Engineer: The target is the Hpt domain-containing protein from Desulfocapsaceae.

Target sequence: MATAEWNTGCMAIPKEERIEQIQEYLVEKFHLPREQISEMLPNFIGALVSHMDKLDVAFRSGDLIALGRAGHTMKGALLNLGINDCVDIAFELEQKGKAMDTTTDYSALLGELRERLGGLIR

Starting minibinder: SREPDDLVRLSPFIVEYLVKEGFSEKQVAEVAMRLMKLINDAEEDLTPDELEKAVMKEIGKMPSDIKEPLKRLYKKAAKRLKEELKNE

Co-folded model of the target and the binder:
């Protein structure tokens, strides 16, 4: 039966595939054994969940400076893990928030960030 | 552009130099984890002086026999990063 894999083609990258990409990145960048990365990785993923929650809290509070600082923290965590397709979103949150830009659609940026992270942070 | 934090850019050079100098896997992982934690905790870009201070504070927590090699490797990594930024 060859139909099962294409049935998931309209969804975000599966969590397991994202984790493999992160492992390959960390092996290449930090020269660490995969077993050691596997032990460390749940803490890094937990940090992404925490940073996403902090972004949501800052946005709901209307504190754009806090949102920008949370964007910087998320950007650093994403760069740590080589999740480059999300870095530009976090950077925009950082720059626009710290500038207190009232014309930016922060809800759309946060929604896109959450969607791209997908199963990794569910 | 200064999109990535200088610490994000420095970390792989420091780790690469530790491996080349023959530090154990445990030592390399400990340094990598400390550097990644500094990145994860930052809410702002660090100035070069603030970054050096933060990294030297982490090095200061390590056994004395690896402190001096790490200080030298930081300076080498910082010089390499400065040269790469000129060429970007």
């Amino acid at each position: 039966m060859a139909t099962a894999e294409w049935n998931t083609g309209c969804m975000a990258i599966p969590k397991e595939e994202r984790i493999e990409q992160i492992q390959e990145y960390l092996v290449e960048k930090f020269h660490l054994p995969r077993e050691q990365i596997s032990e460390m990785l749940p803490n890094f993923i937990g940090a992404l969940v925490s940073h996403m929650d902090k972004l949501d809290v800052a946005f709901r509070s209307g504190d754009l400076i806090a949102l920008g600082r949370a964007g910087h923290t998320m950007k650093g965590a994403l760069l740590n893990l080589g999740i480059n397709d999300c870095v530009d979103i976090a950077f925009e949150l950082e720059q626009k928030g710290k500038a207190m830009d009232t014309t930016t659609d922060y809800s759309a940026l946060l929604g896109e960030l959450r969607e791209r992270l997908g199963g990794l942070i569910r | 552009s200064r999109e990535p934090d200088d610490l994000v850019r420095l970390s792989p050079f420091i780790v690469e130099y530790l491996v080349k100098e023959g530090f154990s896997e445990k030592q390399v992982a400990e340094v990598a984890m400390r550097l990644m934690k500094l990145i994860n905790d930052a809410e702002e870009d660090l100035t070069p002086d603030e970054l050096e201070k933060a990294v030297m504070k982490e090095i200061g927590k390590m056994p004395s026999d690896i402190k001096e090699p790490l200080k030298r490797l930081y300076k080498k990594a910082a010089k390499r990063l400065k040269e790469e930024l000129k060429n970007e």

Analyst: All structures and outcomes here are computed predictions, with no experimental measurement behind them.

Engineer: What does the binder mutation I39L do?

Analyst: It is far inferior to the starting design by the score. I39, in helix 2, rests against the target's G76 and N80, whereas the leucine variant cannot be placed on the target with confidence. Both side chains are hydrophobic and equal in size, so the fit may depend on isoleucine's shape, which branches nearer the backbone.

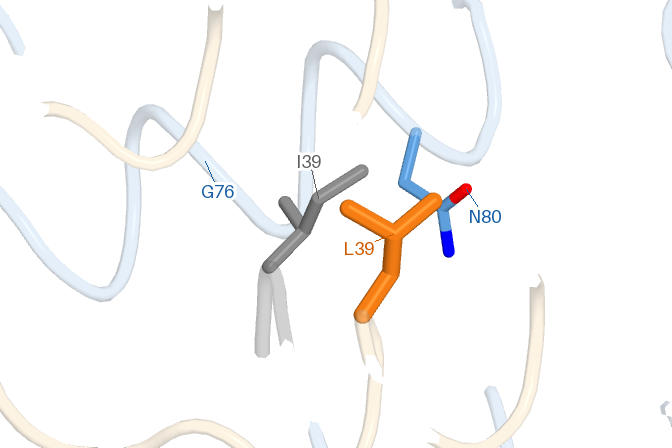
I39L beside target G76 and N80, with the old side chain gray, the new one orange and target residues blue. These views use one predicted model apiece and draw its polar contacts as dashes; the text follows the consensus of the predictions, so the two can differ.

Engineer: How about A42H, in the loop after helix 2?

Analyst: By the score, this variant is also far inferior. A42 makes a backbone hydrogen bond with the target's T73, and with histidine no reliable pose emerges. A bulky ring may be hard to accommodate where the chains approach so closely.

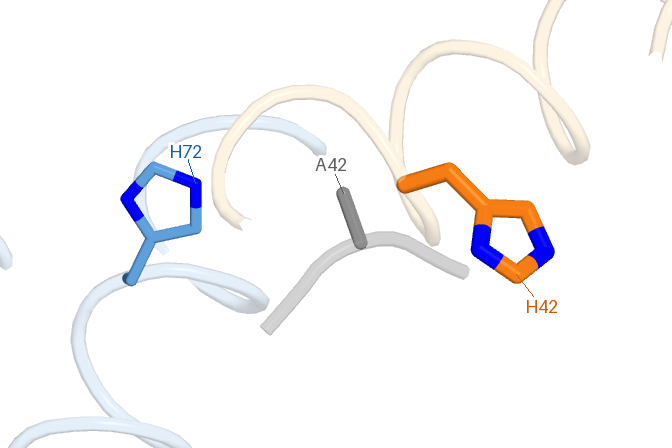
A42H shown with target H72.

Engineer: And E25W, in helix 2?

Analyst: It scores as far inferior, so the starting design remains the running best. E25 lies against P33 in a target loop, but the variant's placement is uncertain. Trading a flexible, charged side chain for a large aromatic one may crowd that loop, though there are no dependable new contacts to confirm it.

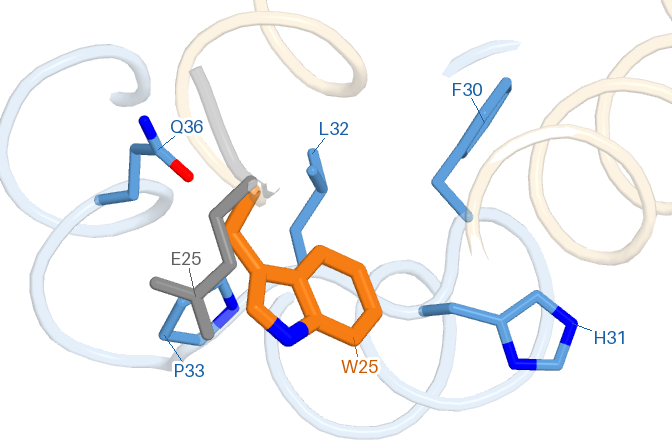
E25W laid onto the earlier design's pose, with target F30, H31, L32, P33 and Q36.

Engineer: What happens with V8W, in helix 1?

Analyst: The score is about level, and valine stays. V8 touches the target's L79, while tryptophan reaches Y25, K29, F30 and N80, and binder S1 gains a backbone hydrogen bond with target K75. However, binder V19 leaves target H31, binder I39 leaves target G76, and binder M36 loses its backbone hydrogen bond with N80. The gains and losses appear to cancel.

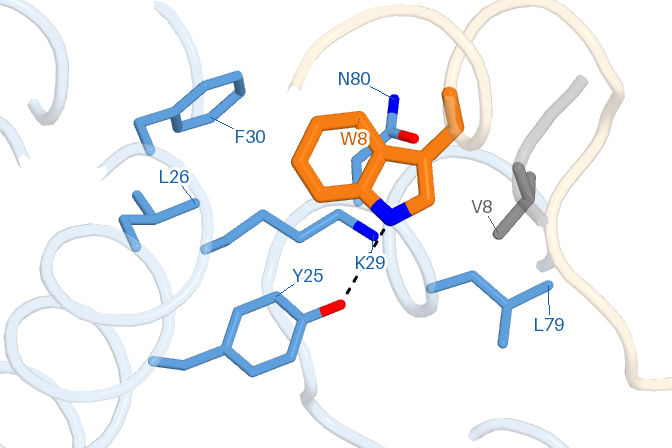
V8W among target Y25, L26, K29, F30, L79 and N80.

Engineer: How does the loop mutation E44P fare?

Analyst: It is inferior to the running best by the score. E44 forms salt bridges with the target's R69 and K98 and a backbone hydrogen bond with H72. Proline merely leans on R69, and binder V19 and A32 lose touch with target H31 and F30. With no charge and no backbone NH, proline probably suits this basic patch poorly.

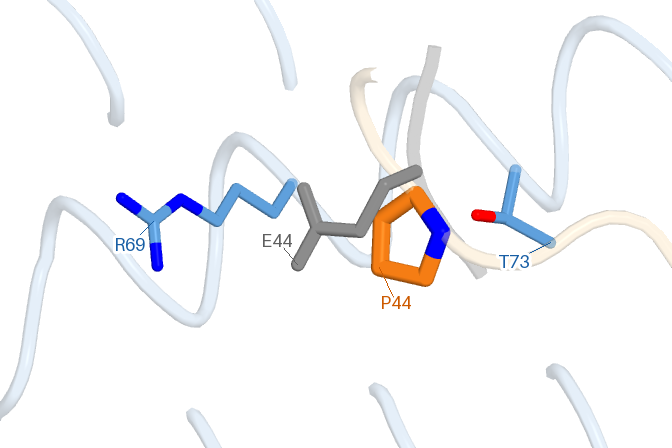
E44P with target R69 and T73, the old binder laid onto the new pose.

Engineer: What about its neighbour, with E43F?

Analyst: That variant is inferior by the score. E43 only grazes the target's R69, H72, T73 and K98, and phenylalanine only grazes H72. Although binder V8 gains contact with target G76, binder A42 loses its bond with T73 and binder E44 loses its salt bridges. Position 43 may matter mainly through how it holds the surrounding loop.

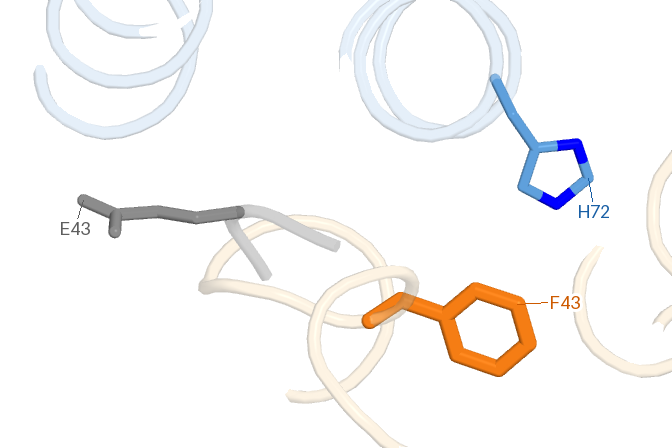
E43F near target H72, with the old binder superimposed on the new pose.

Engineer: What comes of N40W, in helix 2?

Analyst: The score marks it as inferior. N40 has only faint contact with the target, while tryptophan settles against target F44, A47, A77 and L81, with a backbone hydrogen bond to H51. Binder S1 and D45 gain hydrogen bonds too. Yet binder V8 and V19 part from target L79 and H31, and binder M36 loses its bond with target N80, suggesting that filling this space disturbs the fit elsewhere.

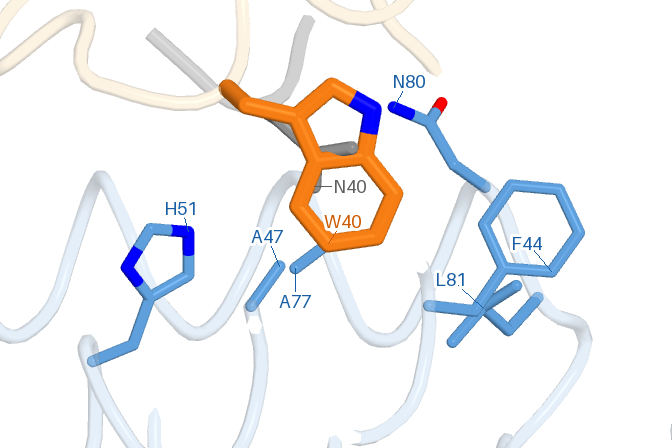
N40W with target F44, A47, H51, A77, N80 and L81.

Engineer: Back in the loop, how does E43I compare?

Analyst: It comes out inferior by the score. Isoleucine just brushes the target's T73. Binder V8 gains contact with target G76 as binder I39 loses it, and the loop gives up the bond from A42 to target T73 and the salt bridge from E44 to target R69. As with phenylalanine, a hydrophobic residue here seems to unsettle its neighbours.

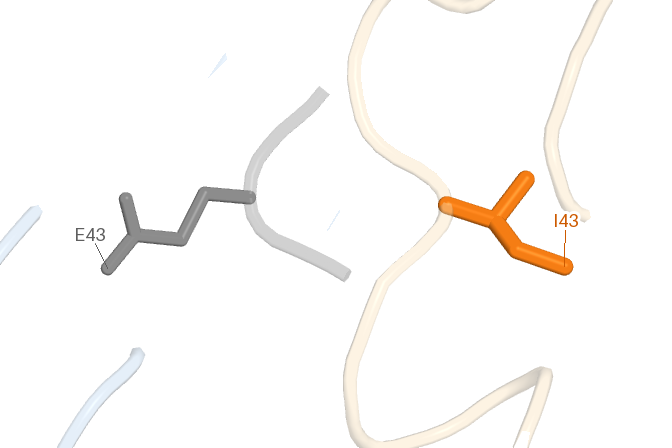
E43I with the old binder laid onto the new pose and no target residue near enough to draw.

Engineer: And D45H, in the same loop?

Analyst: By the score it is far inferior. D45 sits near the target's E94, so removing its negative charge might be expected to ease repulsion. Instead, the variant has no trustworthy pose, and the contacts do not explain why.

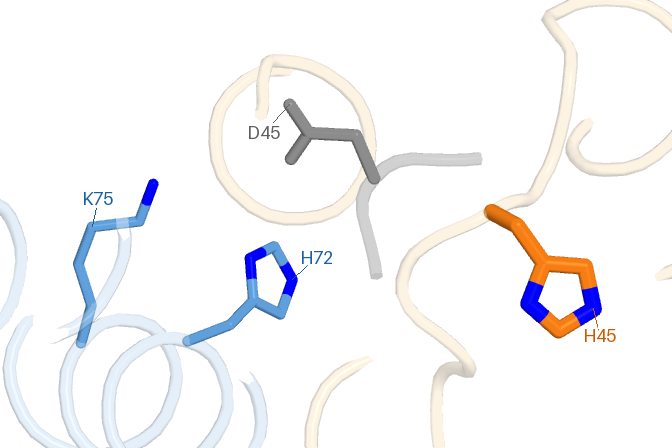
D45H placed on the earlier design's pose, with target H72 and K75.

Engineer: What does N40V give?

Analyst: A far inferior variant by the score, leaving the starting design as the running best. Unlike the loosely placed asparagine, valine presses on target F44, A77 and L81, with a backbone hydrogen bond to H51. The binder shifts, bringing its K37 to target M40 and its E43 into a salt bridge with target K54. Its M36 and A42 lose their backbone hydrogen bonds, and its I39 leaves target G76. Both hydrophobic replacements at 40 seem to gain local packing at the expense of other contacts.

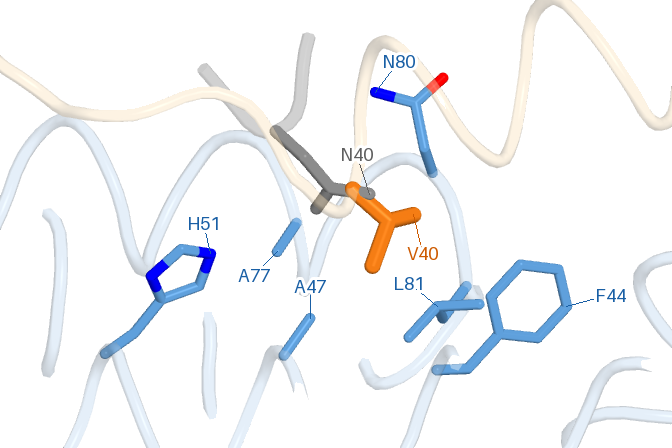
N40V beside target F44, A47, H51, A77, N80 and L81.

Engineer: How about P12Q, in helix 1?

Analyst: This variant is far superior by the score and becomes the running best. Proline hardly reaches the target's K29. Glutamine hydrogen bonds to target Y25 and lies along K29 and F30, while binder N40 gains a hydrogen bond to target H51. Glutamine's length and polar tip plausibly suit this aromatic and polar patch, and removing proline may also steady the helix.

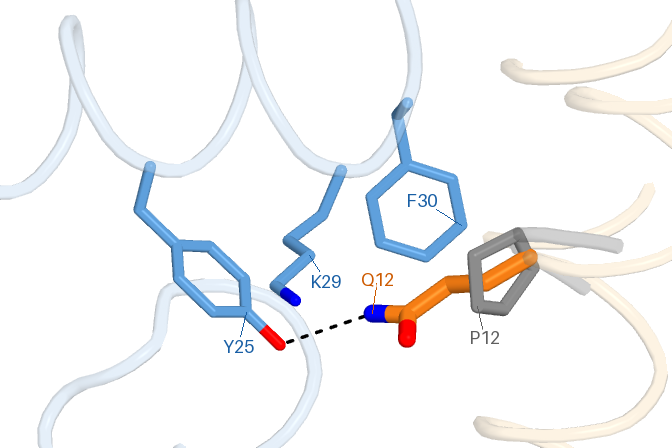
P12Q with target Y25, K29 and F30.

Engineer: On that background, what does M33L do in helix 2?

Analyst: It is superior by the score and is carried forward with Q12. Methionine contacts the target's L32, M40 and F44, and leucine keeps L32 and F44. Since the gain does not come with added contacts, my inference is that a shorter, less flexible hydrophobic side chain fits this nonpolar patch more neatly.

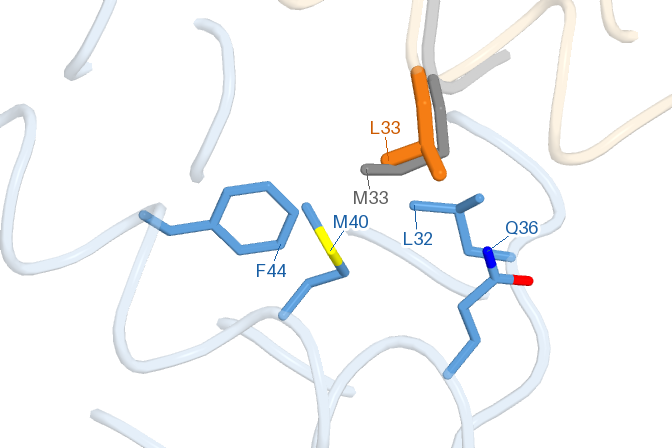
M33L among target L32, Q36, M40 and F44.

Engineer: What about Q12M/L33D together?

Analyst: The pair is far inferior to the running best by the score. Methionine lacks glutamine's hydrogen bond to target Y25 and meets F30 and M40, while aspartate leaves target L32 and F44 and only skims N43. The pose moves, and binder V8, V15 and A32 lose contacts. Losing the bond or putting a charge at a nonpolar patch could each be costly, but this variant cannot separate them.

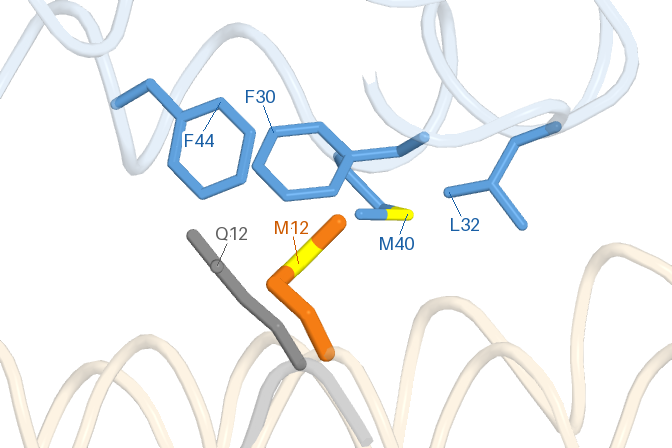
Q12M with target F30, L32, M40 and F44, the old binder laid onto the new pose.

Engineer: And V15L/A29F, in helices 1 and 2?

Analyst: That combination scores as inferior, and neither mutation is kept. Phenylalanine engages target L32, Q36 and M40, where alanine makes little contact. Leucine retains valine's contact with target F30 but loses H31. Binder A32, L33 and M36 also separate from target F30, L32 and L26, respectively. The extra bulk may prop the surfaces apart, with either mutation possibly responsible.

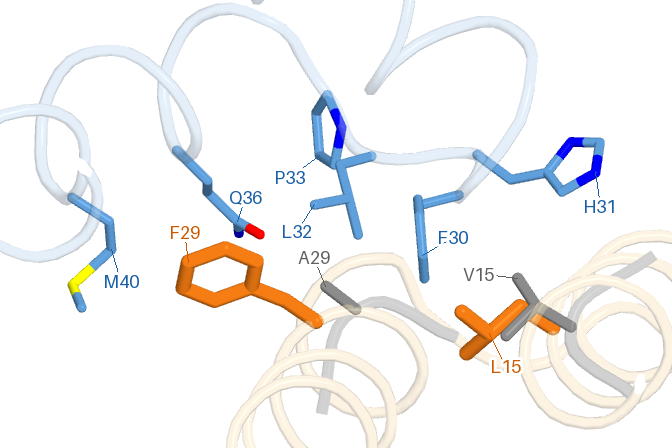
V15L/A29F with target F30, H31, L32, P33, Q36 and M40.

Engineer: How does E3S/P4S do, at the start of helix 1?

Analyst: It is superior by the score, and both mutations join the running best. Beforehand, E3 is only marginally in contact with target K75 and F91, and P4 with L79. Now S3 brushes target H72, S4 hydrogen bonds to it, and binder S1 gains a backbone hydrogen bond with K75. Small polar residues may let this end settle closer, though neither mutation can be credited alone.

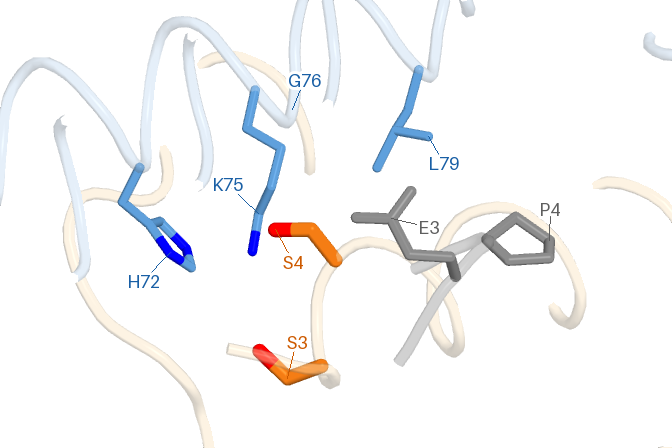
E3S/P4S with target H72, K75, G76 and L79, the old binder overlaid on the new pose.

Engineer: What is the result of I39Y?

Analyst: By the score, it is far inferior. Tyrosine gives up isoleucine's close fit against target G76 and N80 and scarcely meets N80. Binder L33 and E43 pick up target M40 and R69, but binder S1 loses its bond with target K75. Together with I39L, this suggests that the surface over the glycine favors isoleucine's particular shape.

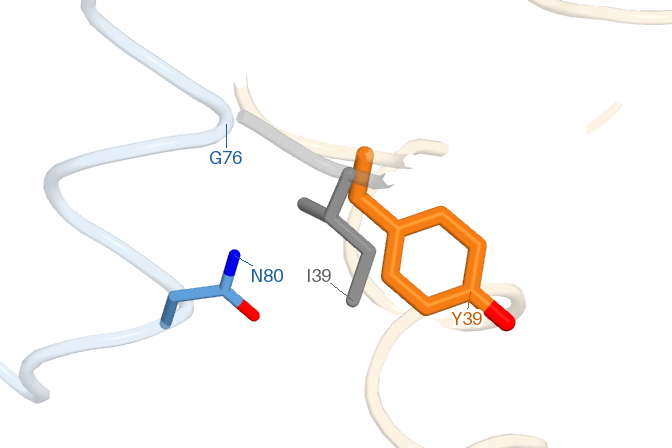
I39Y beside target G76 and N80.

Engineer: What about E43D, in the loop?

Analyst: It is essentially tied by the score, so E43 stays. Aspartate rests on target R69, which glutamate only grazes, and binder L33 gains target M40. The neighbouring loop contacts survive, unlike with phenylalanine or isoleucine, which suggests that acidic character matters more here than length.

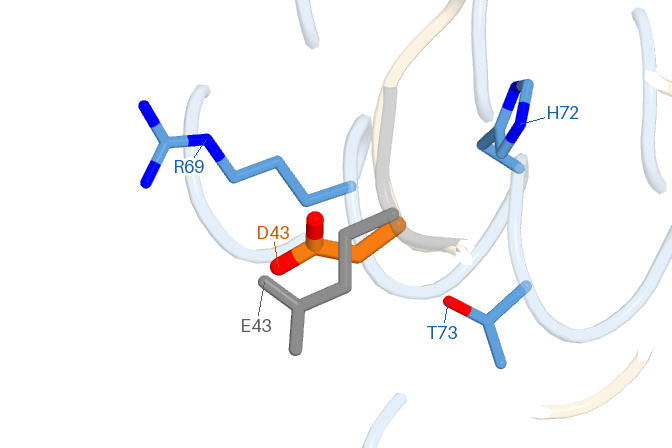
E43D with target R69, H72 and T73.

Engineer: And V19H, in helix 1?

Analyst: The variant is inferior by the score. Histidine contacts target H31, as valine does. Elsewhere, binder L33 and M36 gain target M40, but L33 loses target L32, and binder N40 trades its hydrogen bond with target H51 for contact with F44. The larger polar ring may nudge the binder enough to disturb these distant contacts.

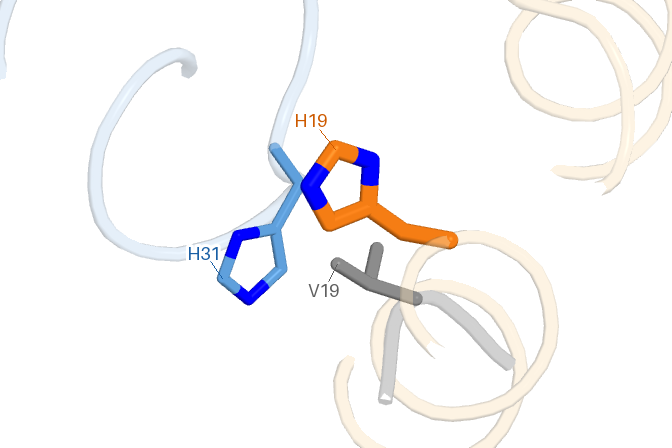
V19H next to target H31.

Engineer: Which design is best overall?

Analyst: The one carrying E3S/P4S/P12Q/M33L. It is far superior to the start by the score, and its interface is predicted with confidence.

Final sequence: SRSSDDLVRLSQFIVEYLVKEGFSEKQVAEVALRLMKLINDAEEDLTPDELEKAVMKEIGKMPSDIKEPLKRLYKKAAKRLKEELKNE

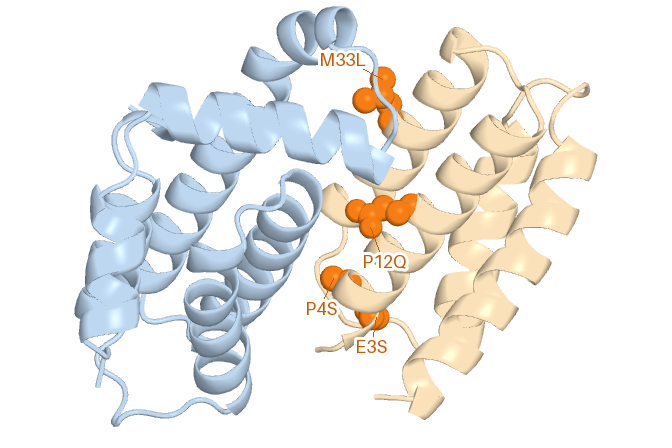
The whole final complex, with the target pale blue, the binder pale orange and side chains that differ from the start as orange spheres.

Engineer: What does this target want from a binder?

Analyst: The predictions favor a closely fitted hydrophobic center. In binder helix 2, A32, L33 and M36 cover the target's L26, F30, L32 and F44, while I39 fits over G76 and N80. In helix 1, V8 meets target L79, and V15 and V19 meet target H31.

Around that center, they favor polar partners: binder Q12 for target Y25, N40 for target H51, and serines at 3 and 4, judged as a pair, near target H72. In the binder's loop they favor a small A42, an acidic residue at 43, E44 facing target R69, and D45 despite the nearby like charge.

They disfavor hydrophobic replacements at binder positions 40 and 43, leucine or tyrosine at 39, proline at 44, tryptophan at 25, histidine at 19, 42 or 45, and possibly a charge at 33. Extra packing at one position brings no predicted gain in binding here when it displaces contacts elsewhere.